User: How does an antibody grip a surface where aromatic rings lie among charges of both signs? The target is recombination protein NinB from Betaproteobacteria, and the binder is an Fv, numbered sequentially along each chain.

Target: MTAVTQTLFREFVIRTPDTAKGLVAYLKQHVGPAVQRGRPLRVIVTEEETRRTNEQNRFFHGPVLDAIAEQAWWGGKQYPKEFWKEYFRRRYLLKDEYQTPDGEIVQTYWSTADLSSGRFSAFLNQVQAEAASEWGVEFQ

Starting design: VH: QVQLQQSGPELVKPGASVKISCKASGYTFSVRTTSWVKQRPGEGPEWIGRILPAFDLVSSTGKFKDKATLTADKSSNTAYIHLSSLTSEDSAVYFCARSYRPHIMDYWGQGTTLTVSS VL: DIQMTQSPASLSASVGEAVTITCRLSENAGDRVAWYQQKQGKSPQLLVYRASTLAEGVPSRFSGSGSGTQFSLKINSLQPEDFGTYYCQHDKYDPFTFGGGTKLEIK

Advisor: It has to cover the rings without stranding charges away from water. This site presents Trp74, Tyr79, Phe83, Tyr87 and Trp135, along with positive Arg90 and Arg91 and negative Glu134. All structures and binding changes here are computed by a model that rates predicted interfaces, and none is measured. Each round is compared with the parent, the best design so far.

User: What does heavy p.Arg50Asn do in CDR-H2?

Advisor: It is far inferior by the score. Heavy Arg50 lies against target Trp74, whereas the variant cannot be placed reliably. Asparagine may lack the reach and charge that suit an indole ring.

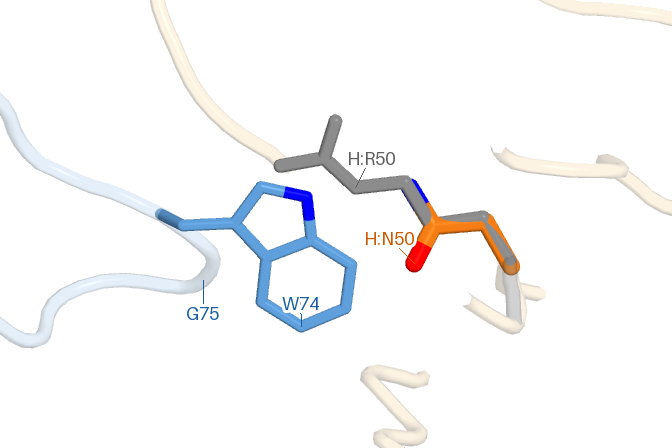
Heavy p.Arg50Asn overlaid on the parent's pose near target Trp74 and Gly75, with the old side chain gray, the new orange and the target blue. Here and below, any dashes link polar atoms that lie close in one sampled model; the text counts only contacts that most of the models share.

User: And heavy p.Arg101Tyr in CDR-H3?

Advisor: By the model, binding is far less likely. The parent's arginine forms a salt bridge with target Glu134, which neutral tyrosine cannot do. That may matter, but the variant has no dependable pose to inspect.

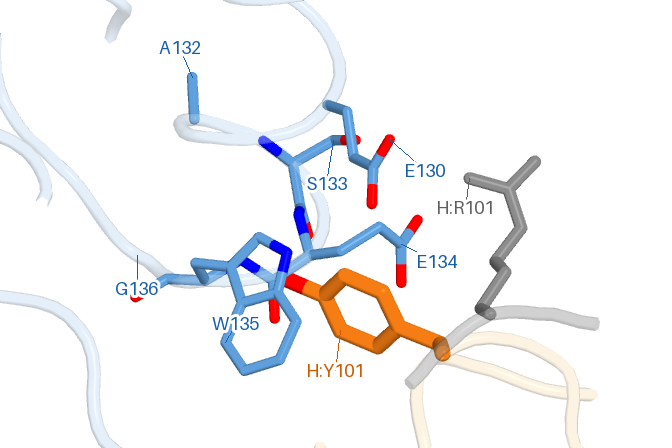
Heavy p.Arg101Tyr on the parent's pose, near target Glu130, Ser133, Glu134 and Trp135.

User: What about light p.Asp94Tyr in CDR-L3?

Advisor: This is far inferior by the score. The aspartate only grazes target Gly75, and the variant's placement is uncertain, so the contacts leave the drop unexplained.

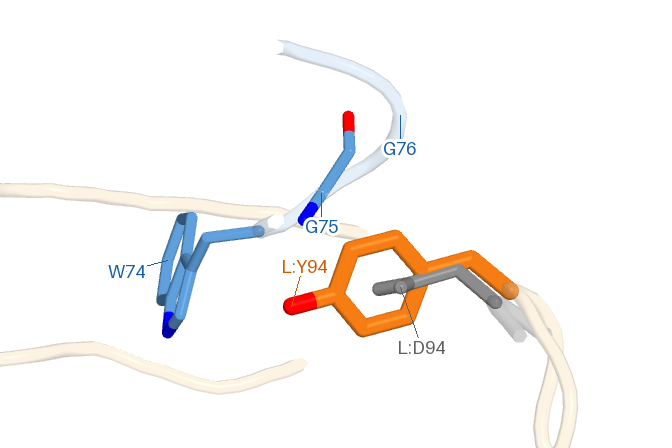
Light p.Asp94Tyr on the parent's pose, beside target Trp74, Gly75 and Gly76.

User: And light p.Asp94Pro?

Advisor: It too is far less likely to bind, by the model, and yields no trustworthy pose. Since very different replacements both fare badly, aspartate's charge or its influence on loop shape may matter more than its faint contact.

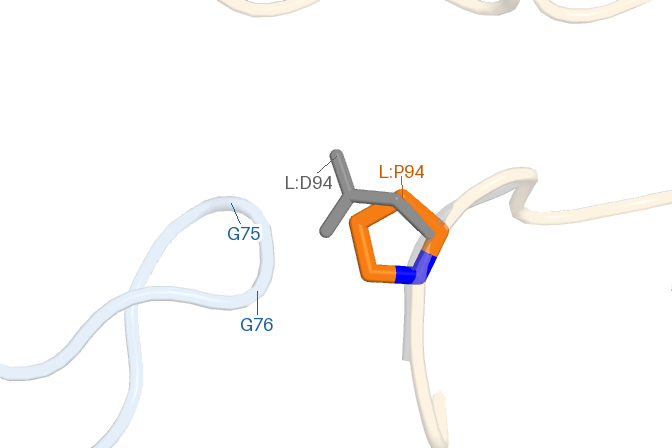
Light p.Asp94Pro on the parent's pose, beside target Gly75 and Gly76.

User: How does heavy p.Ser30Thr/p.Thr33Asp/p.Ala54Asp fare?

Advisor: It is far superior by the score and becomes the parent. In CDR-H1, heavy Thr30 brushes target Gln107 and Tyr109 as serine did, while heavy Asp33 rests against and hydrogen-bonds to target Trp74, which threonine scarcely reached. In CDR-H2, heavy Asp54 turns a marginal contact with target Arg90 into a salt bridge. Carboxylates suit both an indole NH and an arginine, plausibly explaining the gain, though no edit is isolated.

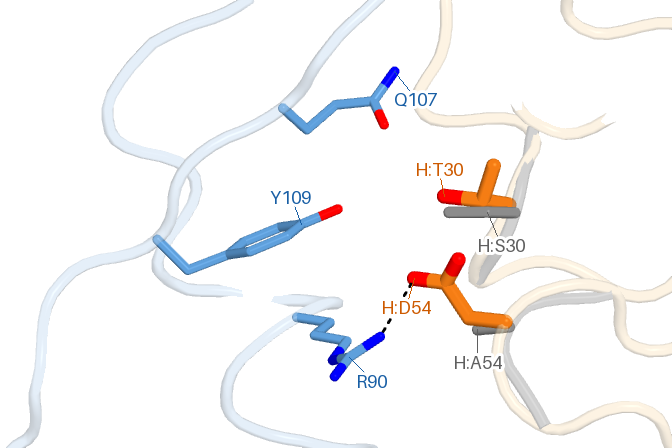
Heavy p.Ser30Thr/p.Ala54Asp with target Arg90, Gln107 and Tyr109.

User: What comes of light p.Arg32Asn/p.Arg50Asn, in CDR-L1 and CDR-L2?

Advisor: The model makes binding far less likely. In the parent, both arginines pair with target Glu134, and light Arg50 also hydrogen-bonds to the backbone of target Ser133. No reliable pose emerges, perhaps because short, neutral amides cannot replace those ion pairs.

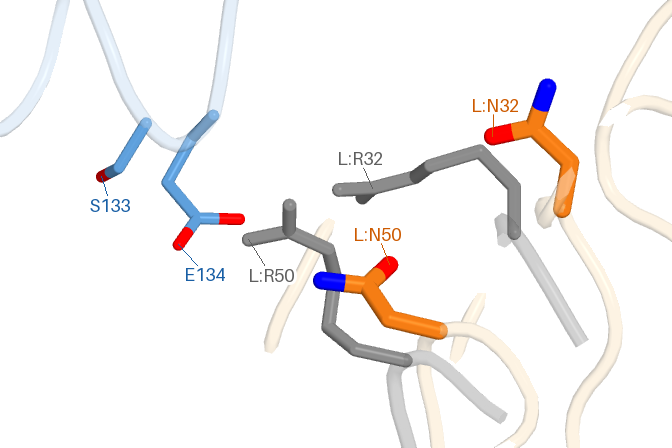
Light p.Arg32Asn/p.Arg50Asn on the parent's pose, with target Ser133 and Glu134.

User: And heavy p.Arg32Tyr/p.Arg50Tyr?

Advisor: By the score, the pair is far inferior. It removes a CDR-H1 charge that could repel target Arg91, but also the arginine against target Trp74, and the pose becomes uncertain. Losing heavy Arg50 may again be costly, although this round cannot separate the edits.

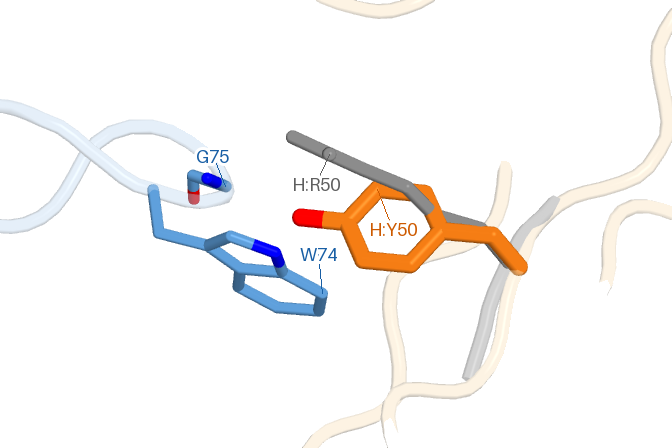
Heavy p.Arg50Tyr on the parent's pose, near target Trp74 and Gly75.

User: What does heavy p.Ile104Thr do in CDR-H3?

Advisor: It is superior by the score and is carried forward. Neither residue steadily touches the target, though light Arg50 now settles against target Ser133. The smaller, polar side chain may act indirectly through loop shape.

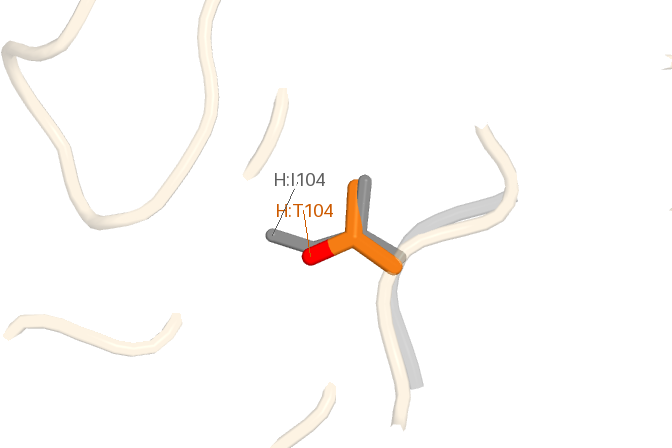
Heavy p.Ile104Thr, with no target residue near enough to draw.

User: How about light p.Thr53Asn/p.Tyr93Asn?

Advisor: Binding becomes more likely, by the model, so both edits join the parent. These CDR-L2 and CDR-L3 positions make no lasting target contact before or after, leaving the gain unexplained.

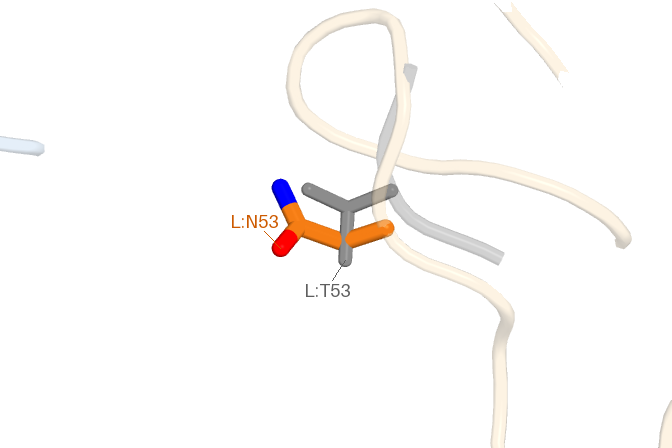
Light p.Thr53Asn, with no target residue within drawing range.

User: And heavy p.Arg32Gln/p.Pro102Tyr?

Advisor: That combination is far inferior by the score. Heavy Gln32 removes the like charge beside target Arg91 but hardly reaches it. In CDR-H3, heavy Pro102 lies against target Glu134 and Trp135, whereas tyrosine meets Ser133 and Glu134, with a backbone hydrogen bond to the latter. Heavy Val31 gains a backbone hydrogen bond to target Arg91 as heavy Tyr100 loses its own, and heavy Asp54 gains packing against target Arg90. Lost packing or proline rigidity may outweigh these gains, but neither edit can be singled out.

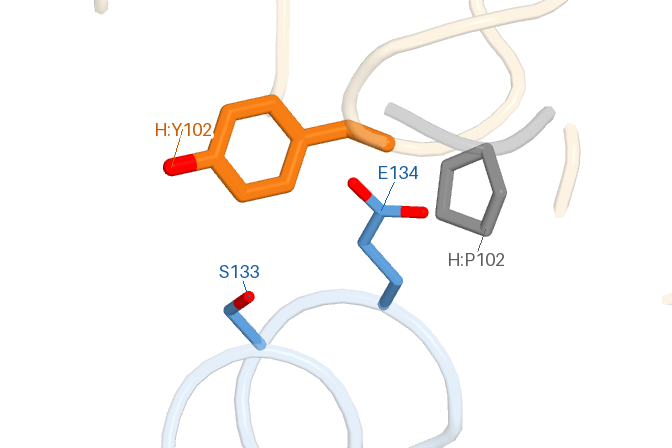
Heavy p.Pro102Tyr near target Ser133 and Glu134, with the parent overlaid on the new pose.

User: What happens with heavy p.Phe55Met in CDR-H2?

Advisor: It is far less likely to bind, by the model. Phenylalanine spans target Phe83, Glu86 and Tyr87, while methionine keeps only Phe83 and Glu86. Heavy Tyr100 also loses its backbone hydrogen bond to target Arg91. A flexible hydrophobic chain seems a poor substitute for a broad, flat ring here.

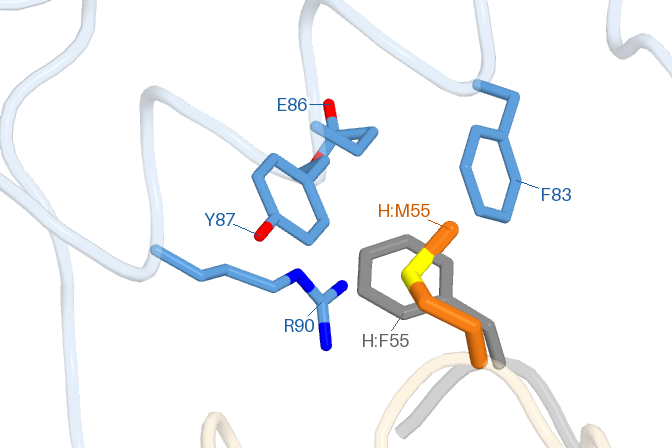
Heavy p.Phe55Met with target Phe83, Glu86, Tyr87 and Arg90.

User: And light p.Arg32Tyr?

Advisor: The score rates it far inferior. The arginine hydrogen-bonds to the backbone of target Ser133 and forms a salt bridge with Glu134, while tyrosine holds no steady contact. The pose shifts, costing heavy Arg32 and Tyr100 their contacts with target Arg91, and heavy Asn77 its contact with target Ile105. This suggests that light Arg32 helps orient the whole Fv.

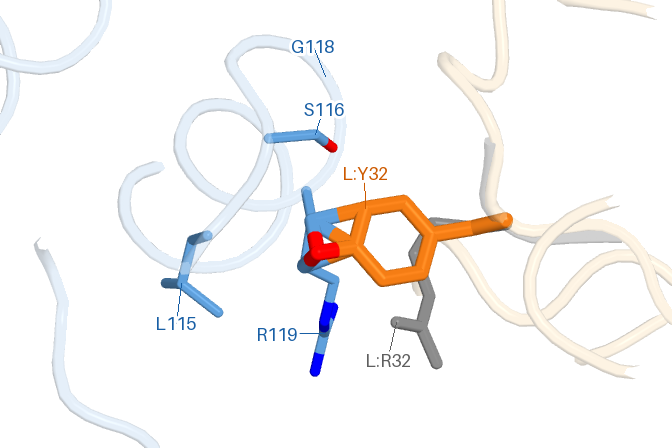
Light p.Arg32Tyr near target Leu115, Ser116, Gly118 and Arg119, with the parent overlaid on the new pose.

User: What about heavy p.Thr104Ile?

Advisor: The reversion is inferior by the score, so threonine stays. Again, neither residue holds a target contact. Heavy Arg101 regains its salt bridge with target Glu134, while light Asp94 loses its packing against target Gly75. An added salt bridge does not guarantee a better design.

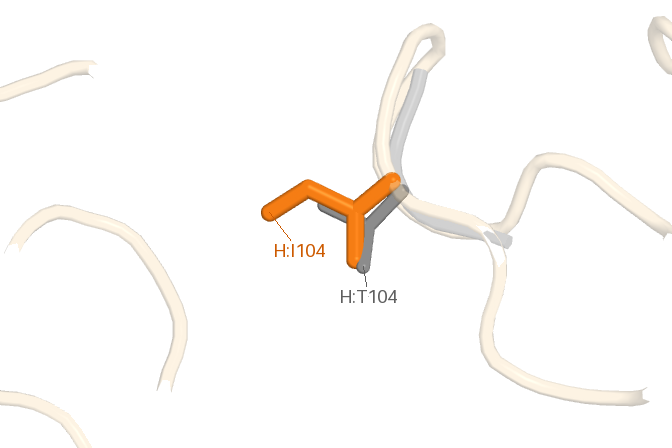
Heavy p.Thr104Ile, with no target residue close enough to show.

User: How does heavy p.Leu57Glu/p.Ser59Ala fare in CDR-H2?

Advisor: By the model, it is far less likely to bind. Heavy Leu57 nestles among target Trp74, Tyr79 and Phe83, and heavy Ser59 also touches Trp74. The variant cannot be placed with confidence. Burying a carboxylate among rings is probably costly, though losing serine may contribute.

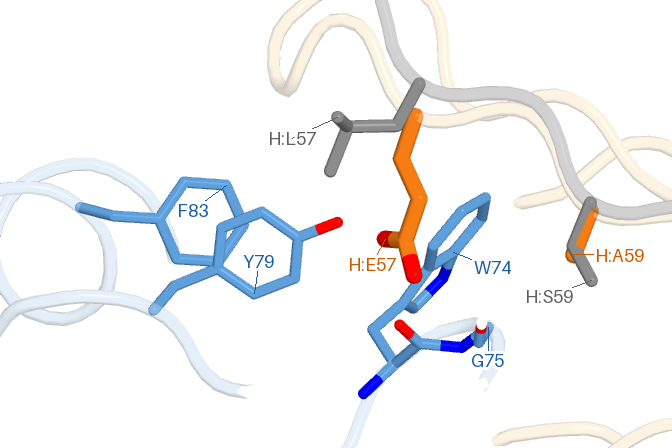
Heavy p.Leu57Glu/p.Ser59Ala on the parent's pose, with target Trp74, Gly75, Tyr79 and Phe83.

User: And heavy p.Phe55Gln?

Advisor: It comes out far inferior by the score. The parent's ring covers target Phe83, Glu86 and Tyr87, but glutamine gives no dependable pose. Together with methionine, this suggests that aromatic shape matters here.

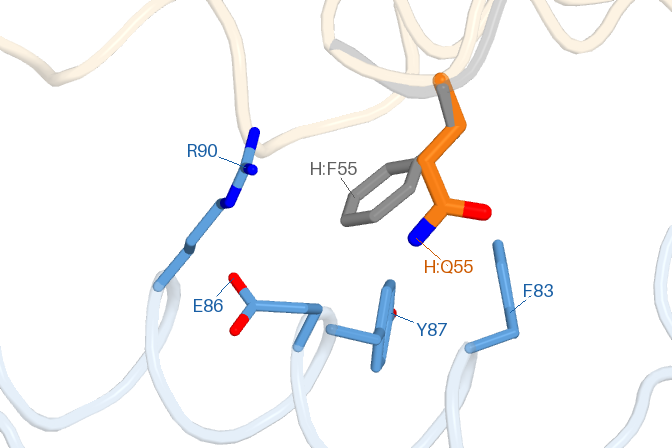
Heavy p.Phe55Gln on the parent's pose, with target Phe83, Glu86, Tyr87 and Arg90.

User: Which design is best overall?

Advisor: It carries heavy p.Ser30Thr/p.Thr33Asp/p.Ala54Asp/p.Ile104Thr and light p.Thr53Asn/p.Tyr93Asn. It is far superior to the start by the score, and its interface is confidently predicted.

Final design: VH: QVQLQQSGPELVKPGASVKISCKASGYTFTVRDTSWVKQRPGEGPEWIGRILPDFDLVSSTGKFKDKATLTADKSSNTAYIHLSSLTSEDSAVYFCARSYRPHTMDYWGQGTTLTVSS VL: DIQMTQSPASLSASVGEAVTITCRLSENAGDRVAWYQQKQGKSPQLLVYRASNLAEGVPSRFSGSGSGTQFSLKINSLQPEDFGTYYCQHDKNDPFTFGGGTKLEIK

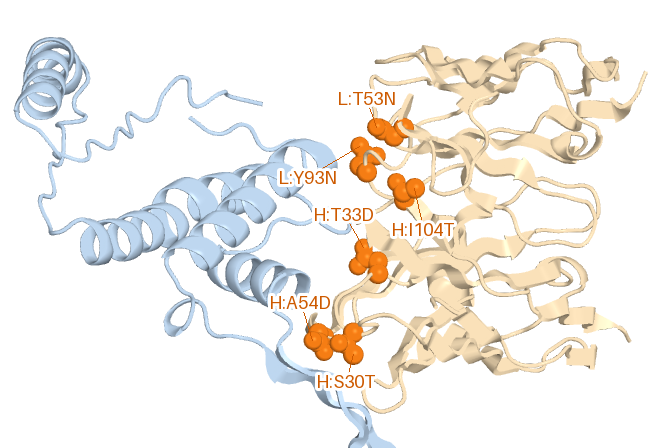
The final complex, with the target pale blue, the binder pale orange and side chains that differ from the start as orange spheres.

User: What does this target want from a binder?

Advisor: The predictions favor covering the target's aromatic patch with a ring at heavy Phe55 and hydrophobic side chains at heavy Leu52 and Leu57, while heavy Arg50 and the hydrogen-bonding Asp33 meet target Trp74. They favor opposite charges nearby, with heavy Asp54 facing target Arg90 and light Arg32 facing target Glu134, and they place heavy Pro102 against target Trp135. Some of this rests on grouped edits or contacts alone.

They also favor keeping heavy Arg101 and light Arg50 and Asp94, and, away from direct contact, polar heavy Thr104 and the light Asn53 and Asn93 pair. They disfavor neutral replacements for the arginines near target Trp74 and Glu134, and giving up ring shape or hydrophobic cover around target Phe83.